Nanobody variants against a Pseudorhodoferax ferric uptake regulation protein

A binder that covers charged groups must make up for the water it strips from them, while still fitting the nonpolar surface nearby. This site on the ferric uptake regulation protein of an unclassified Pseudorhodoferax poses both problems: one helix carries acidic and hydrophobic side chains close together, with loops alongside. All structures and outcomes here are computed predictions, and no binding has been measured.

Target: MPATIFPPRAPCTTELTQRALAMLQRSHKRPTLLRVHLLESLMALDTEKGGATVDELYIHLQQRGTPISVPSIYKVLAELVAAQAIDRHSVEQGPTVFVVRRAAHMTHLVCTGCQAVRSLEASALRKRLLAAAAAEGFEVQDMVFTLRGRCSACAAAPCRPGRRPATQAGRPAPR

Starting nanobody: DVQLVESGGGLVQPGGSLRLSCAASESISSIYEMAWYRQGPGEQRELVAVIRRNGRALYADSVKGRFTISRDNAKNMVYLLMSNLRPEDTAVYYCNRSREGPWGQGTQVTVSS

Numbering is sequential along each chain, with no antibody scheme applied. All replacements are in the binder. Each variant is built on and compared with the current lead, initially the starting nanobody.

The first variant is Y32D/R56A/L58Y. Y32 in CDR1 rests against target E56, while in CDR2, R56 grazes target L45 and L58 lies on target I59. The combination is predicted to destabilize the complex greatly. No reliable pose emerges, so lost aromatic packing and a new carboxylate near target E56 are only possible causes.

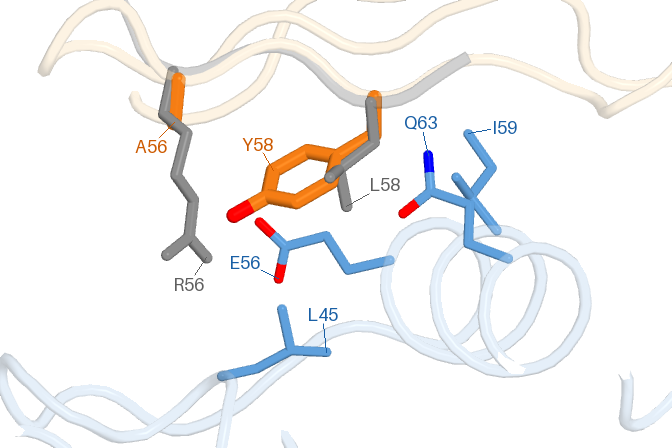
L58Y/R56A overlaid on the earlier pose near target L45, E56 and I59, with old side chains gray, new ones orange and target residues blue. Only one of the repeated predictions is pictured each time, with dashes for its possible hydrogen bonds; the discussion ignores those that don't recur across predictions.

Y59F/R99D alters CDR2 Y59, which brushes target I59 and Q63, and CDR3 R99, which forms a salt bridge with target D55 and leans on target V70. This is expected to hurt badly. The binder's placement becomes uncertain, plausibly because an attraction to target D55 turns into repulsion.

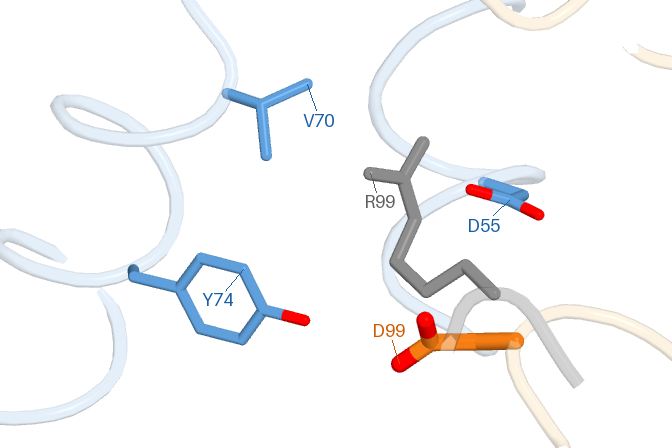
R99D overlaid on the earlier pose, with target D55, V70 and Y74.

Y59H/R99E replaces the same residues, facing target I59 and D55 respectively, with histidine and a longer acid. Strong destabilization is again predicted. No dependable pose results, and glutamate's extra reach presumably does nothing to relieve the charge mismatch.

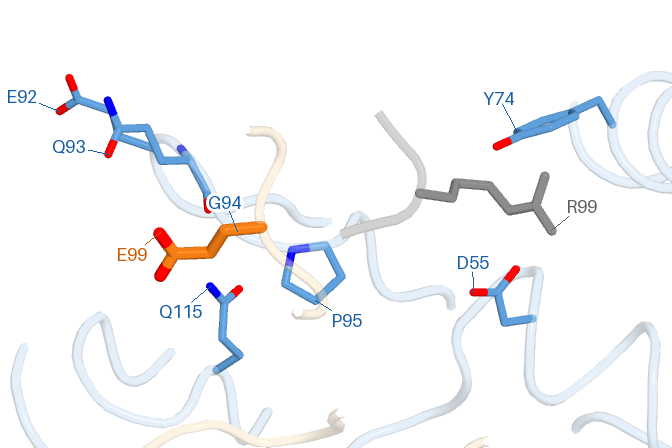
R99E on the earlier pose, near target D55, Y74 and P95.

E33L replaces a CDR1 glutamate that hydrogen bonds to target T53 and sits near the like charges of target D55 and E56. Predicted stability is about unchanged, and the replacement is not kept. Leucine retains packing against target T53 and E56, and binder Y32 gains contact with target Q115. Relief of repulsion may offset the lost hydrogen bond.

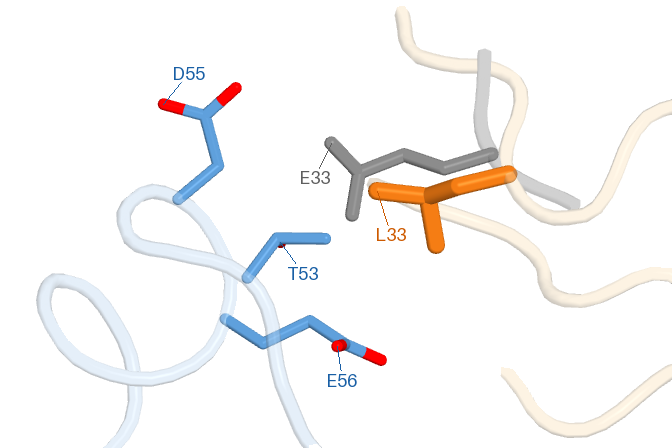
E33L beside target T53, D55 and E56.

In S30D/R53Q/R99S, the old CDR1 serine skims target G113 and C114, CDR2 R53 lies against target C114, and R99 pairs with target D55. The set is expected to hurt. Its contacts cannot be assigned, though losing the salt bridge is a reasonable suspect.

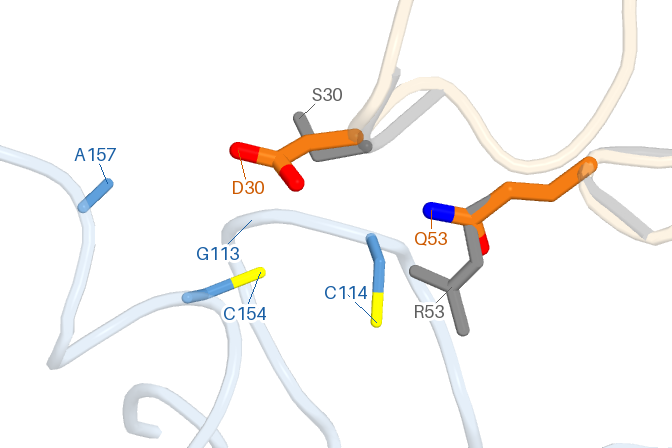
S30D/R53Q on the earlier pose, by target G113 and C114.

S30A/Y32P stays within CDR1, changing the light contact with target G113 and C114 and the ring against target E56. A large destabilization is predicted. The pose is unresolved; proline may distort the loop as well as remove aromatic surface.

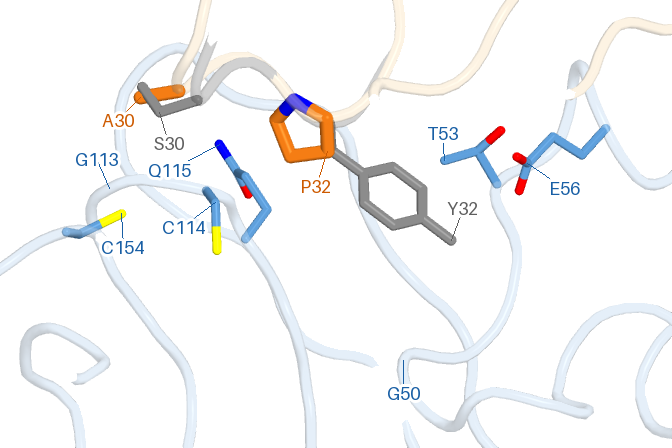
S30A/Y32P on the earlier pose, with target T53, E56 and C114.

V50M/R52N/R56Y concentrates on CDR2. V50 touches target I59, R52 forms a salt bridge with target E56 and a hydrogen bond to the backbone of target L45, and R56 grazes that leucine. Together the replacements are expected to hurt severely. No trustworthy pose remains, perhaps because short, neutral asparagine cannot reproduce the arginine's interactions.

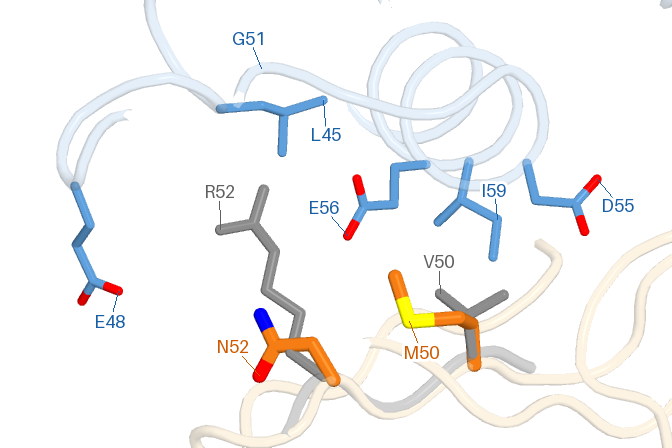
V50M/R52N on the earlier pose, near target L45, E56 and I59.

L58R/R99N exchanges the leucine on target I59 and the arginine paired with target D55. The complex is predicted to be heavily destabilized. Its geometry is uncertain, but placing charge against a hydrophobic side chain and removing a salt bridge could both contribute.

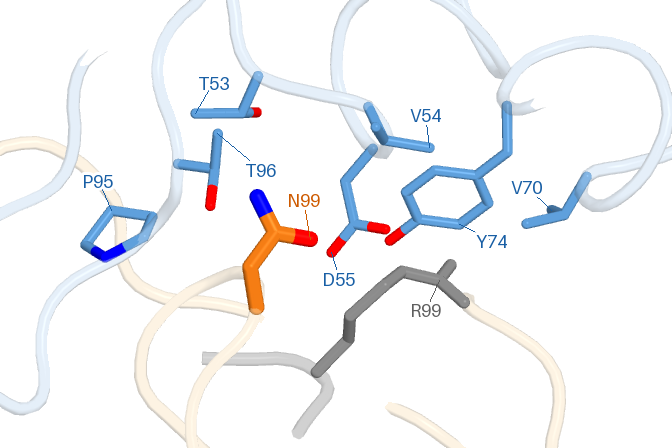
R99N on the earlier pose, with target D55, V70 and Y74.

V50H changes only the valine against target I59. It is expected to hurt. The binder is no longer placed reliably, which suggests that a larger, more polar ring fits this spot poorly.

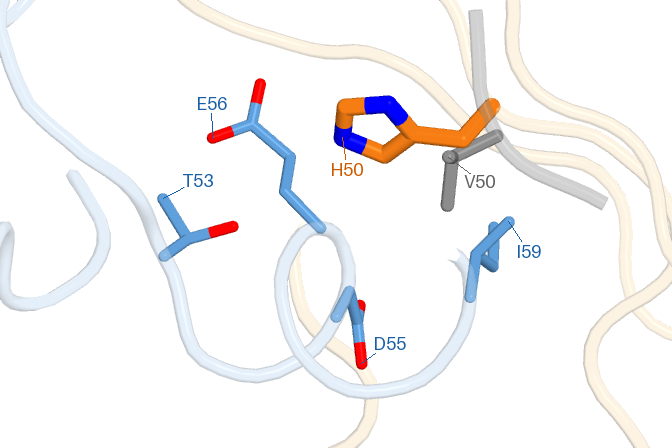
V50H among target T53, D55, E56 and I59.

V50N/R53I/L58W replaces two CDR2 residues resting on target I59, plus R53 against target C114. The prediction is a sharp destabilization. With no clear pose, added polarity and bulk around target I59 offer only a tentative explanation.

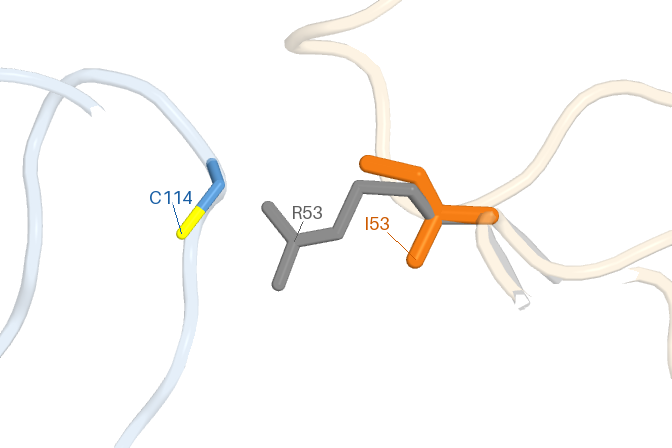
R53I on the earlier pose, beside target C114.

R56Y now appears alone, replacing the arginine that grazes target L45. It is predicted to stabilize the complex and becomes the current lead. Tyrosine touches that leucine just as lightly, so the contacts do not explain the gain. The earlier loss with V50M/R52N/R56Y probably arose from one or both of its companions.

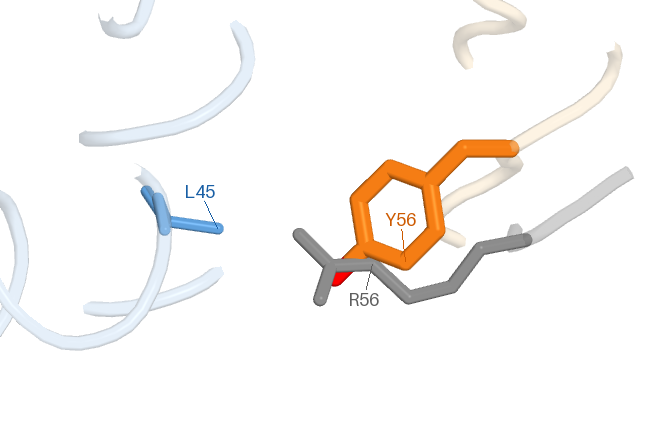
R56Y next to target L45.

S30G/I31V/G101D involves little existing contact: in the current lead, CDR1 I31 brushes target Q93, while S30 and CDR3 G101 have no steady partner. The set is expected to help, and all three are carried forward. Binder G30 now skims target G113 and Q115, V31 grazes that glutamine and Y32 settles against it, while D101 has no steady contact. CDR1 may be seated better, but no single replacement can take the credit.

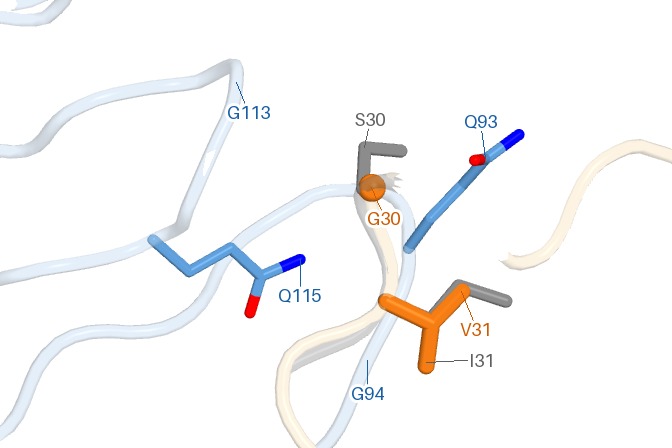
S30G/I31V near target Q93, G113 and Q115, with the old binder overlaid on the new pose.

Next comes Y32R/N54Q/R99T. Y32 now lies against target T53 and Q115, CDR2 N54 hydrogen bonds to target E48, and R99 pairs with target D55 while touching target V70 and Y74. The variant is expected to hurt greatly. It yields no reliable pose, possibly because both the aromatic packing and the salt bridge are gone.

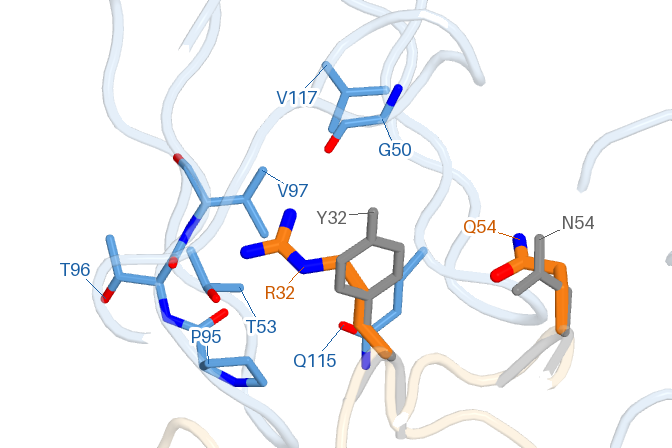
Y32R/N54Q on the earlier pose, with target T53, P95 and Q115.

Y32R/S98V/R99L replaces the same tyrosine and arginine, along with CDR3 S98, which rests on target P95. This too is predicted to destabilize the complex strongly. New contacts are uncertain; leucine could supply nonpolar surface but cannot pair with target D55.

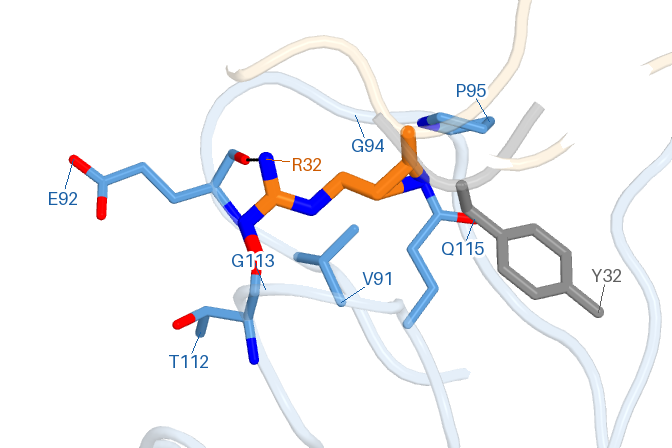
Y32R near target G94, P95 and Q115.

E33M returns to the glutamate that hydrogen bonds to target T53 beside the acidic pair. It is expected to hurt substantially. Methionine packs against target T53 and E56 without the hydrogen bond. Leucine did likewise at no apparent cost in an earlier lead, so these contacts do not account for the size of the loss.

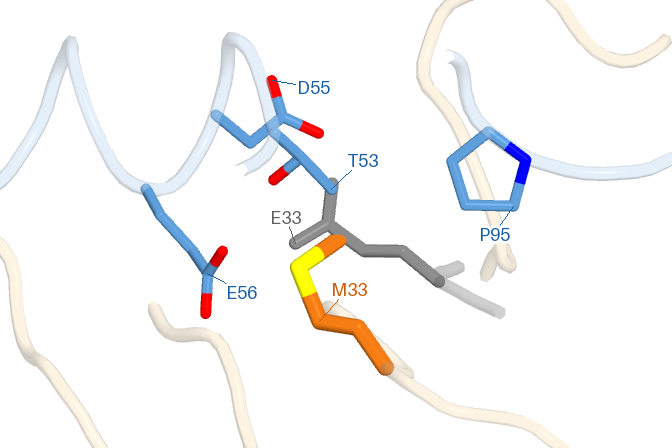
E33M with target T53, D55, E56 and P95.

S29D/R53Q/S98I spans all three CDRs: S29 brushes target P161, R53 lies on target C114, and S98 meets target P95. Predicted stability hardly moves, and the current lead stays. In a shifted pose, D29 grazes target R160, Q53 skims target G113 and Q115, and I98 covers target G94 and P95. Target K49 gains a backbone hydrogen bond from binder R52 and packing from binder Y56. These gains may balance the lost packing on target C114.

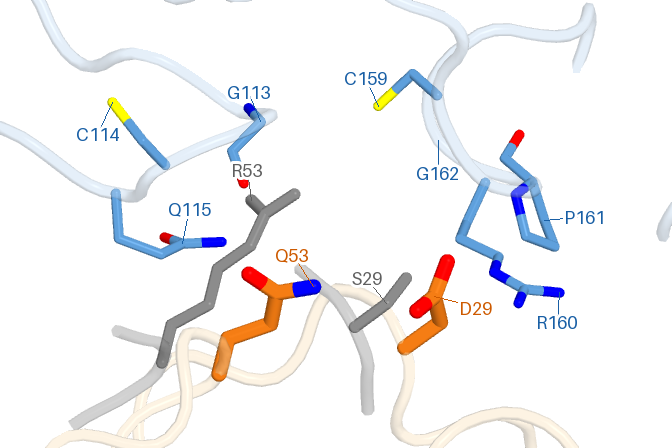
S29D/R53Q near target G113, C114, Q115 and R160.

E33Q/L58M changes the glutamate bonded to target T53 and the leucine now against target E56 and I59. The pair is predicted to stabilize the complex and is kept. Q33 hydrogen bonds to target T53 and D55 and touches target P95, while M58 spreads across target L45, E56, I59 and H60. Binder Y32 gains packing on target P95, binder R52 on target E56, and binder R97 hydrogen bonds to target Q93, although binder V50 leaves target I59. The amide plausibly removes repulsion while preserving hydrogen bonding, and flexible methionine may follow the helix better, but their contributions cannot be separated.

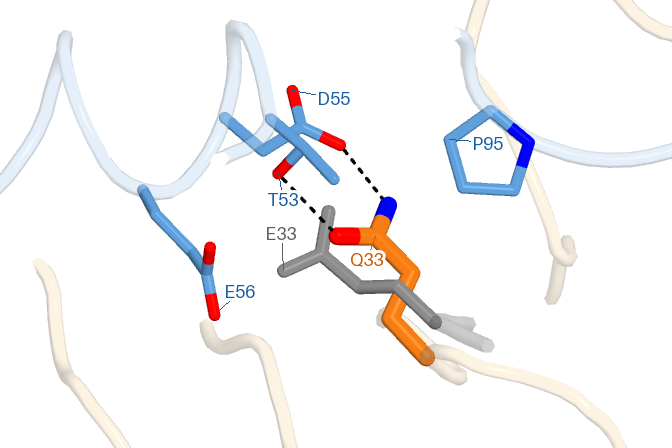
E33Q beside target T53, D55, E56 and P95.

The best design overall carries S30G/I31V/E33Q/R56Y/L58M/G101D. Together these are predicted to stabilize the complex greatly relative to the start, with moderate confidence in the modelled interface.

Final nanobody: DVQLVESGGGLVQPGGSLRLSCAASESISGVYQMAWYRQGPGEQRELVAVIRRNGYAMYADSVKGRFTISRDNAKNMVYLLMSNLRPEDTAVYYCNRSREDPWGQGTQVTVSS

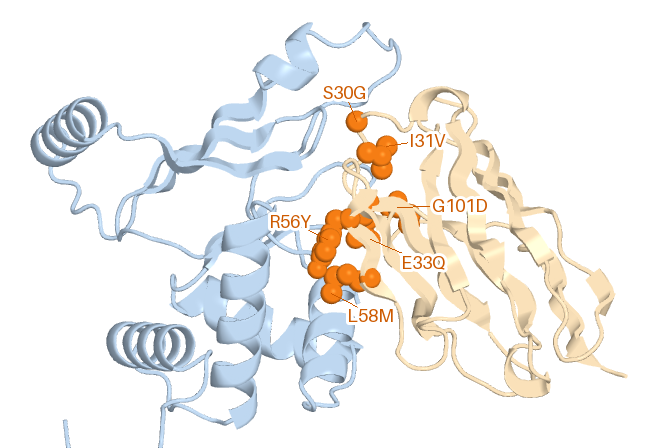
The whole final complex, target pale blue and binder pale orange, with side chains that differ from the start as orange spheres.

The predictions favor a binder that meets the target's acidic pair with positive charge and hydrogen bond donors: R99, Q33 and framework Y37 for target D55, and R52 for target E56. Every variant replacing either arginine is expected to hurt, though each also carries other changes. At binder position 33, a neutral amide appears preferable to an acid or a purely nonpolar side chain.

Around that polar center, the predictions favor nonpolar framework L47 and flexible M58 over target I59, an aromatic Y32 against target T53, P95 and Q115, and tyrosine at binder position 56. Small residues at binder positions 30 and 31 and aspartate at 101, which in the final model hydrogen bonds to the backbone of target G94, are supported only as a group. In the binder, the predictions argue against methionine at 33 and histidine at 50 and, less directly, against acids at 99, loss of the ring at 32, and aromatic or positively charged side chains at 58.